Side-chain replacements in a nanobody directed at a cupin protein

The surface covered by the nanobody comprised a short helix, neighbouring loops and several strands of a Cupin 2 conserved barrel domain-containing protein from Gammaproteobacteria. All structures and binding effects described here were predicted by computation, not measured.

Target sequence: MSLQNILQTFAVINPNKQVSTEIADSSLYQRLNEDYNSFKGCELVSCYTFDKDWDSWEIHPAGDELVILMSGLVTFVIESGVETRETCLSKPGDYVVVPKGHWHTARLSKSSTVLFITPGEDTQHRSA

Starting nanobody: QVQLVETGGGLVQPGGSLKLSCAASGSDISNALSGWYRQAPGKQRELVATMLLSGGTYSEDSVKGRFTISRDNAKNTVYLQMNSLKPEDTAVYYCNALDPSQRYELYWGQGTQVTVSS

A model of the two together, with the target as the first chain:
Amino acid sequence: MSLQNILQTFAVINPNKQVSTEIADSSLYQRLNEDYNSFKGCELVSCYTFDKDWDSWEIHPAGDELVILMSGLVTFVIESGVETRETCLSKPGDYVVVPKGHWHTARLSKSSTVLFITPGEDTQHRSA
Amino acid sequence: QVQLVETGGGLVQPGGSLKLSCAASGSDISNALSGWYRQAPGKQRELVATMLLSGGTYSEDSVKGRFTISRDNAKNTVYLQMNSLKPEDTAVYYCNALDPSQRYELYWGQGTQVTVSS
Repeated sequence: MSLQNILQTFAVINPNKQVSTEIADSSLYQRLNEDYNSFKGCELVSCYTFDKDWDSWEIHPAGDELVILMSGLVTFVIESGVETRETCLSKPGDYVVVPKGHWHTARLSKSSTVLFITPGEDTQHRSA
Repeated sequence: QVQLVETGGGLVQPGGSLKLSCAASGSDISNALSGWYRQAPGKQRELVATMLLSGGTYSEDSVKGRFTISRDNAKNTVYLQMNSLKPEDTAVYYCNALDPSQRYELYWGQGTQVTVSS
């Protein structure tokens, strides 16, 4: 087992709770689809830096998502039926659970680094 | 459609340098994630150096300190500076680009040959 850094290498947790590491290069999502049975039952532990509002909304039908602030200031906007809720993550360690099947997006006040634990199977996007 | 064209390959002596270019057309990739890969005869394509989804850059151990990825957004071009070249660096070099605005579409170039030989 070698030392990893989540800013370089993401982690995949498979349905048997085994962890694989995946360099976070431009081909990552292609490999996740091809090498992990279309990501069925898997979780991705990832970390991203954003510097602008998301251009799209996401939905994760396979499970809840953990969204954890590492640095910066970001507001997550989560739909629940006809309502939306905003949760501002402002201190390192702040987190929110995005419930299964809820569209969500992010609004940024400054460059922010965010850690995600995502049930990526069948994730969908829609334009903002 | 985004098209990527690699240039700058060629024949070089051990210890020499080359700078590969990956020019994009058809879309602005100024914030896209790009990487350089290589494939030697009879081997699988391997990562060489890349911009990371998390920010920053990464180079494989076999080229660390010798190869550097960079980008010039004004020219819509990604580069690989290759120094201290060795015969084992001989391969076809490919660039790719992930365009977030195209929802994870990954584009590959056609490749450029680098040959390091006496």

Numbering is sequential along each chain, and residues belong to the nanobody unless assigned to the target. Each mutant was built from, and compared with, the best design so far, termed the working design.

With lysine in place of Gln102 and valine in place of Glu105, the nanobody was predicted to bind more tightly. Neither CDR3 position touched the target steadily before or after, although Arg103 gained packing against target Tyr29. The contacts offered little further explanation. Both replacements were kept.

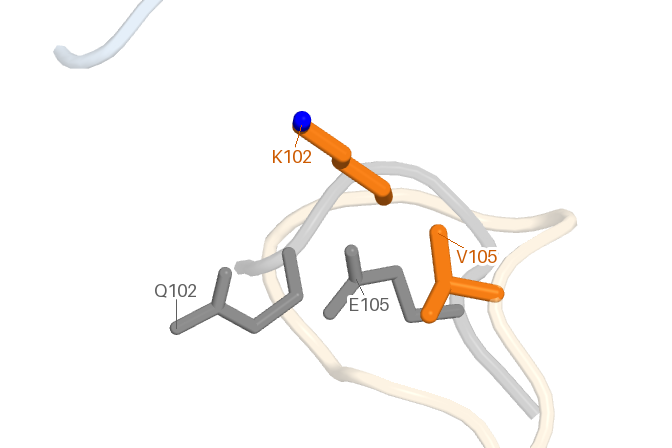
Lys102 and Val105 (orange) overlaid with the former side chains (gray), with no target residue (blue in other close-ups) near enough to be drawn. These views use one predicted model apiece and draw its polar contacts as dashes; the text counts only contacts that most of the models share.

Predicted engagement waned sharply for the mutant with aspartate in place of Gly56 and phenylalanine in place of Arg103. Asp56, in CDR2, hydrogen-bonded to target Gln8, but its neighbours Leu53 and Ser54 lost contacts. Phenylalanine could not reproduce the arginine's salt bridge to target Glu58 or hydrogen bond to target Tyr29. Either replacement could have been responsible, and neither was kept.

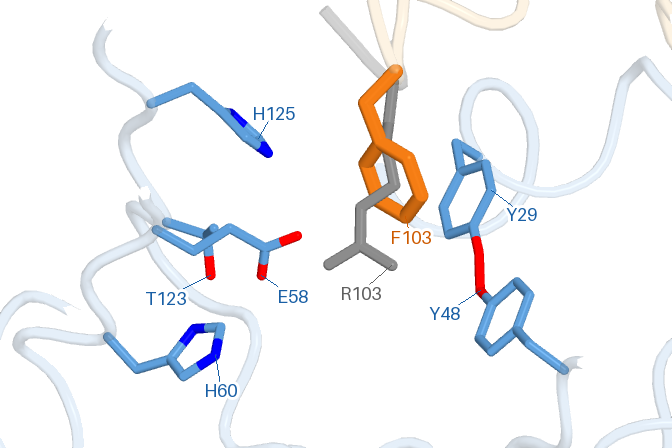
Phenylalanine in place of Arg103, near target Tyr29, Glu58 and His125.

Following the introduction of tyrosine in place of Lys102, phenylalanine in place of Arg103 and glutamate in place of Leu106, the modelled complex was more stable. The nanobody shifted, setting Tyr102 against target Trp54 and Ser56, and Phe103 against target Tyr48. Glu106 only grazed the surface where leucine had packed. The new aromatic packing may have outweighed the lost salt bridge, and this mutant became the working design.

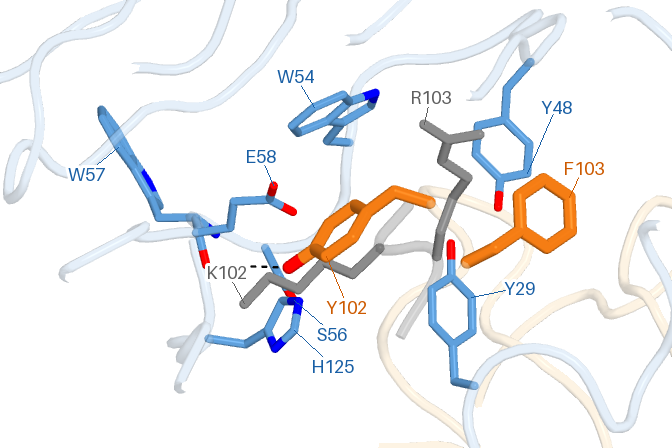
Tyr102 and Phe103, with the preceding nanobody overlaid, near target Tyr48, Trp54 and Ser56.

With glutamine in place of Thr50, predicted binding was much weaker, and the nanobody could not be placed reliably. This CDR2 threonine had rested against target Asp25 and hydrogen-bonded to both the backbone and side chain of target Ser26. Glutamine was probably too long to preserve that arrangement, and Thr50 stayed.

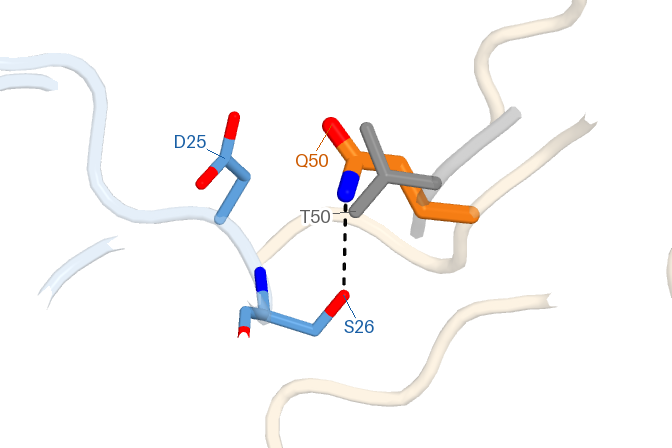
Glutamine in place of Thr50, beside target Asp25 and Ser26.

Computed engagement intensified for the mutant with alanine in place of Leu98. The smaller CDR3 residue still met target Ser26 and Tyr29, while the Asp99 backbone gained a hydrogen bond to that tyrosine and Ser101 settled against target Tyr48 and Phe50. Although Tyr37 and Ser101 gave up other contacts, removing bulk may have let the loop seat better. Ala98 was retained.

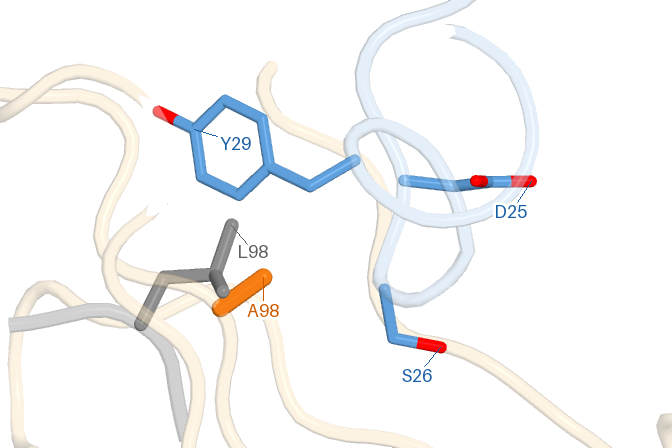
Alanine in place of Leu98, beside target Asp25, Ser26 and Tyr29.

After phenylalanine was put in place of Asn31 in CDR1, the predicted complex was less stable. A backbone hydrogen bond to target Tyr48 disappeared, and the new residue merely brushed target Asp51, a poor partner for a nonpolar ring. CDR3 also lost backbone hydrogen bonds to target Tyr29. Asn31 remained.

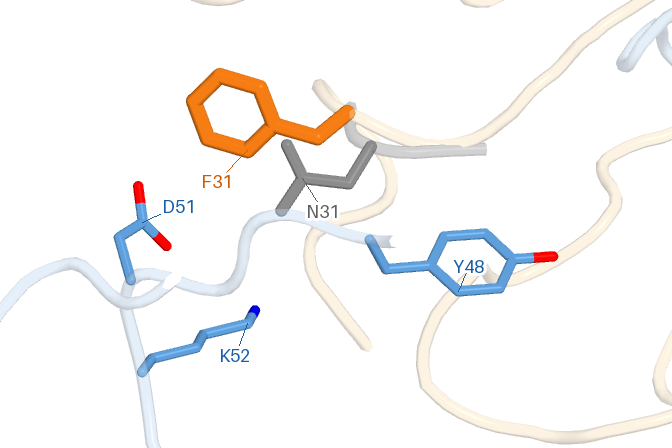
Phenylalanine in place of Asn31, near target Tyr48, Asp51 and Lys52.

With lysine in place of Tyr102 and glycine in place of Tyr104, the nanobody was predicted to bind much more tightly. Lys102 exchanged most of the tyrosine's packing for a salt bridge to target Asp55, keeping the backbone hydrogen bond to target Tyr29. Gly104 gave up packing against target Tyr29 and Asn33. Charge pairing, a more pliable loop or both may have outweighed these losses. Both replacements entered the working design.

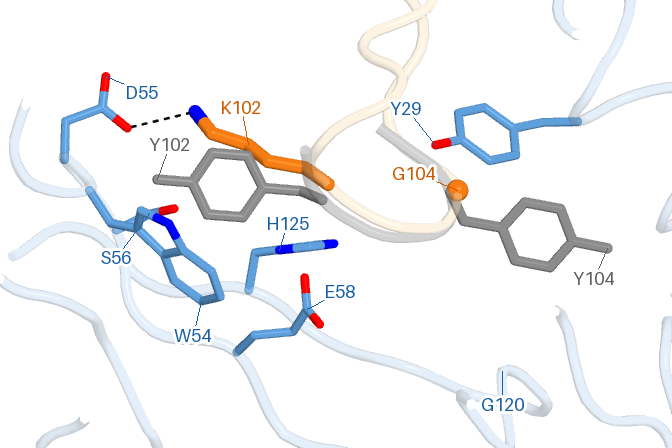
Lysine and glycine in place of Tyr102 and Tyr104, near target Tyr29, Asp55 and His125.

Modelled engagement fell steeply for the mutant with methionine in place of Ser34 and tyrosine in place of Lys102. Position 34, in CDR1, scarcely reached target Ser26 in either form. Tyr102 packed against target Trp54 and Ser56 but offered target Asp55 only hydrogen bonds. Losing the salt bridge was a plausible cause, though methionine may have contributed, and the pair was discarded.

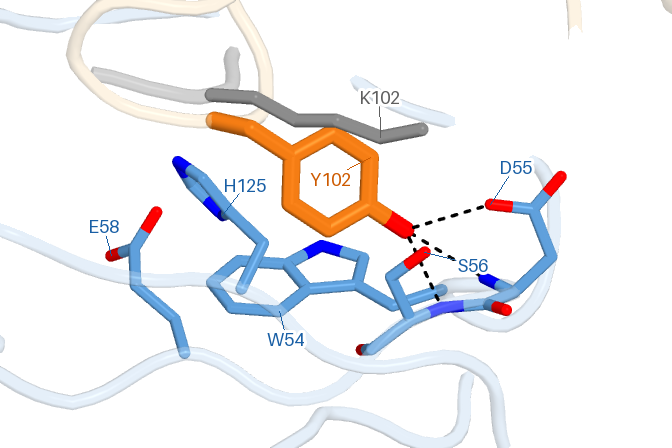
Tyrosine in place of Lys102, near target Trp54, Asp55 and Ser56.

Following the introduction of methionine in place of Leu33, glycine in place of Ser101 and aspartate in place of Lys102, the computed complex was far less stable. Met33 extended the CDR1 contacts, but Gly101 lost serine's packing against target Tyr48 and Phe50. Asp102 hydrogen-bonded to target His60 and His104 yet lay close to target Glu58 and Glu65, where like charges probably repelled. None was kept.

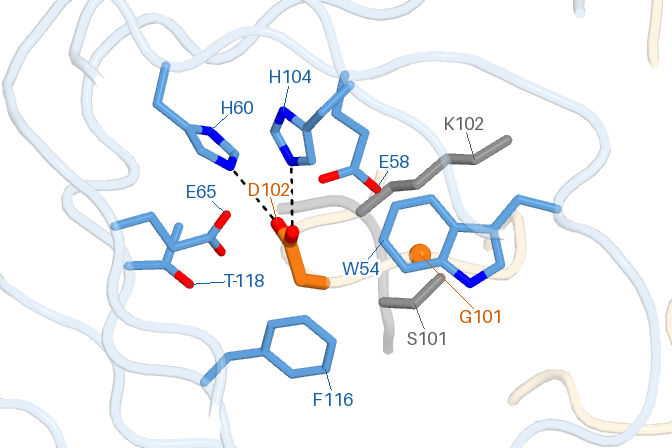
Gly101 and Asp102, with the preceding nanobody overlaid, near target Glu58, His60, Glu65 and His104.

With isoleucine in place of Leu33 and methionine in place of Ser34, the nanobody was expected to bind less tightly. Ile33 kept contact with target Ala24 and Asp25 and added target Ser26, while Met34 remained peripheral. Leu53 lost its packing against target Tyr48, but the contacts gave no clear explanation. The working design was unchanged.

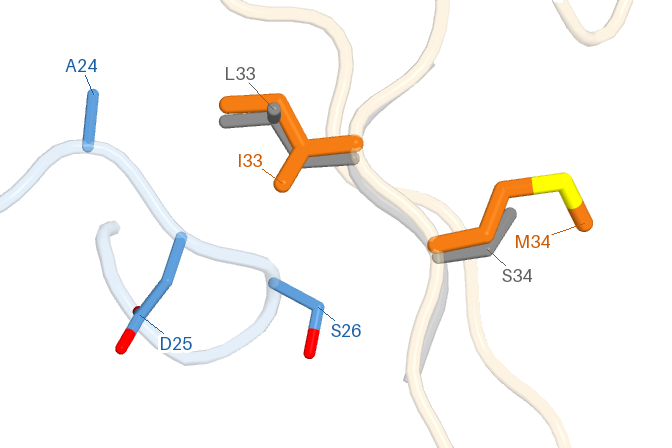
Isoleucine and methionine in place of Leu33 and Ser34, beside target Ala24, Asp25 and Ser26.

Predicted engagement waned greatly for the mutant with threonine in place of Asn96, histidine in place of Lys102 and glycine in place of Phe103. No dependable binding orientation emerged. In the working design, Asn96 hydrogen-bonded to the backbone of target Ser26, Lys102 made its salt bridge, and Phe103 had come to lie among target Leu32, Phe39, Leu44, Gly120 and Thr123. Vacating that largely nonpolar pocket was probably costly, although the effects could not be separated. The mutant was dropped.

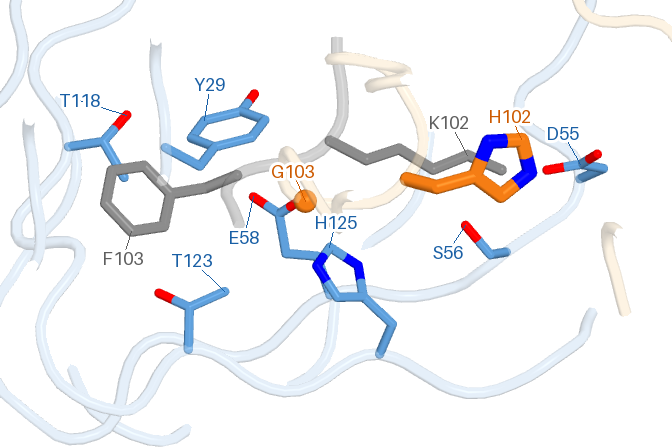
His102 and Gly103, laid onto the working design's pose, near target Asp55, Thr123 and His125.

After phenylalanine was put in place of Leu52 and leucine in place of Asp99, the modelled complex was much less stable. Phe52 still touched target Ile23, but neighbouring Leu53 lost its packing and backbone pairing with target Ala24. Leu99 lacked the backbone hydrogen bond to target Tyr29. Both CDR2 and CDR3 may therefore have been unseated, and neither replacement was retained.

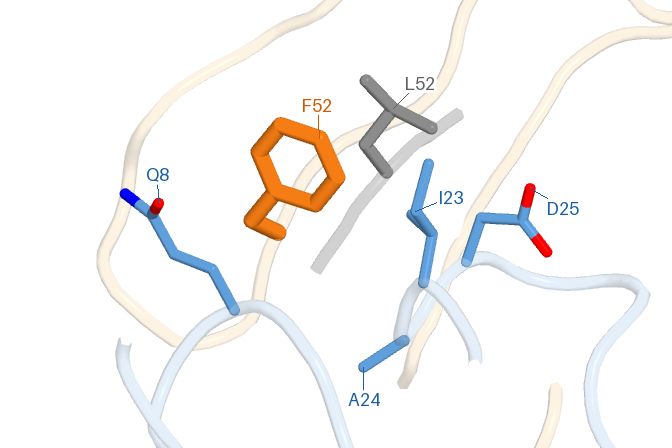
Phenylalanine in place of Leu52, near target Ile23 and Ala24.

With arginine in place of Ser101 and isoleucine in place of Phe103, predicted binding was weaker. Arg101 met the same target aromatics as serine. Ile103 kept target Leu44 and Gly120 and added target Thr118, but no longer reached target Leu32, Phe39 or Thr123, suggesting that it filled the pocket less well than a ring. The pair was set aside.

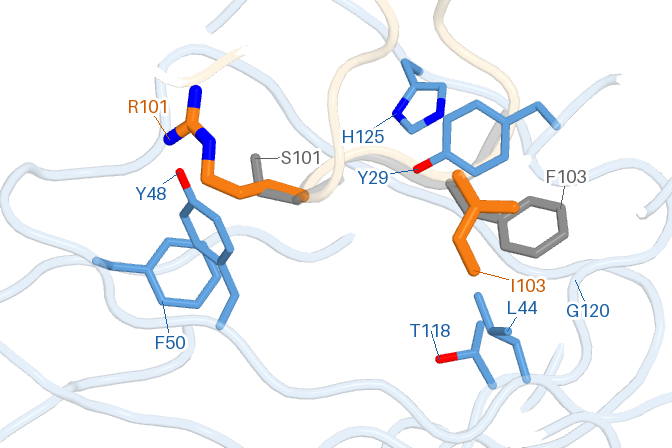
Arginine and isoleucine in place of Ser101 and Phe103, near target Leu44, Tyr48, Phe50 and Thr118.

Computed engagement dropped sharply for the mutant with tyrosine in place of both Leu33 and Lys102 and arginine in place of Gly104. Its position on the target was uncertain, so no new contacts could be assigned. Crowding and loss of the lysine's salt bridge were possible causes. The working design stood.

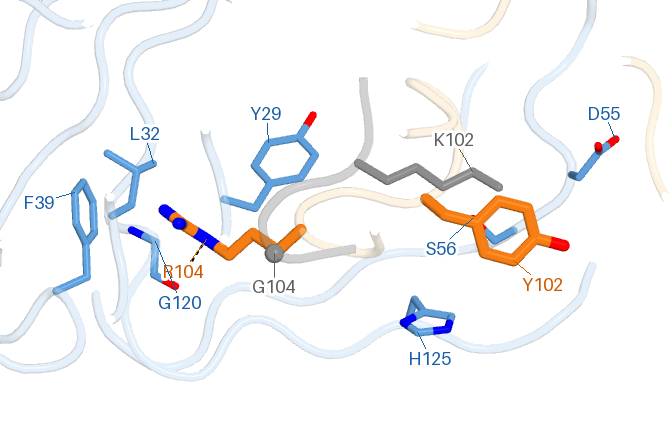
Tyrosine and arginine in place of Lys102 and Gly104, near target Tyr29, Leu32 and Asp55.

Following the introduction of histidine in place of Lys102, the predicted complex was about equally stable. His102 kept the backbone hydrogen bond to target Tyr29, packed against target Trp54 and hydrogen-bonded to target Glu58, while Phe103 broadened its contacts. These gains apparently offset the missing salt bridge, suggesting that histidine alone had not caused the earlier loss alongside Thr96 and Gly103. Lys102 was retained.

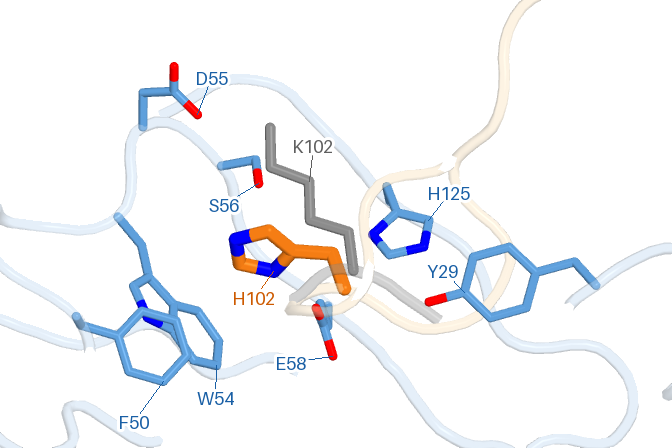
Histidine in place of Lys102, near target Tyr29, Trp54, Asp55 and Glu58.

The best design overall carried Ala98, Lys102, Phe103, Gly104, Val105 and Glu106, all in CDR3. It was predicted to bind much more tightly than the starting nanobody, through a confidently modelled interface.

Final nanobody: QVQLVETGGGLVQPGGSLKLSCAASGSDISNALSGWYRQAPGKQRELVATMLLSGGTYSEDSVKGRFTISRDNAKNTVYLQMNSLKPEDTAVYYCNAADPSKFGVEYWGQGTQVTVSS

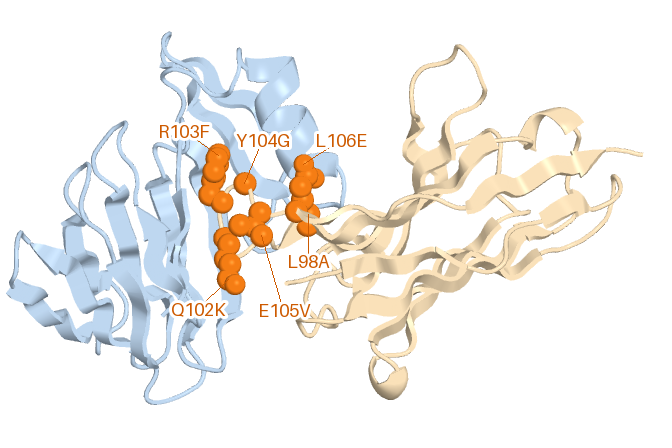
The final complex, with the target pale blue, the nanobody pale orange and the side chains that differ from the start as orange spheres.

The predictions favored a binder that held the target's Ile23 to Ser27 stretch through aliphatic packing from Leu33, Leu52 and Leu53 and hydrogen bonds from framework Tyr37, Asn96 and a compact Thr50. In CDR3 they favored a small residue at 98, backbone hydrogen bonds to target Tyr29, and lysine or histidine at 102 facing the target's acidic residues. An aromatic ring at 103 for the nonpolar pocket and glycine at 104 also appeared suitable, though neither was tested alone. The predictions argued against glutamine at 50 and phenylalanine at 31 and, from combined replacements only, against negative charge at 102, a smaller residue at 103 and changes that disturbed the backbone pairing of Leu53 with target Ala24.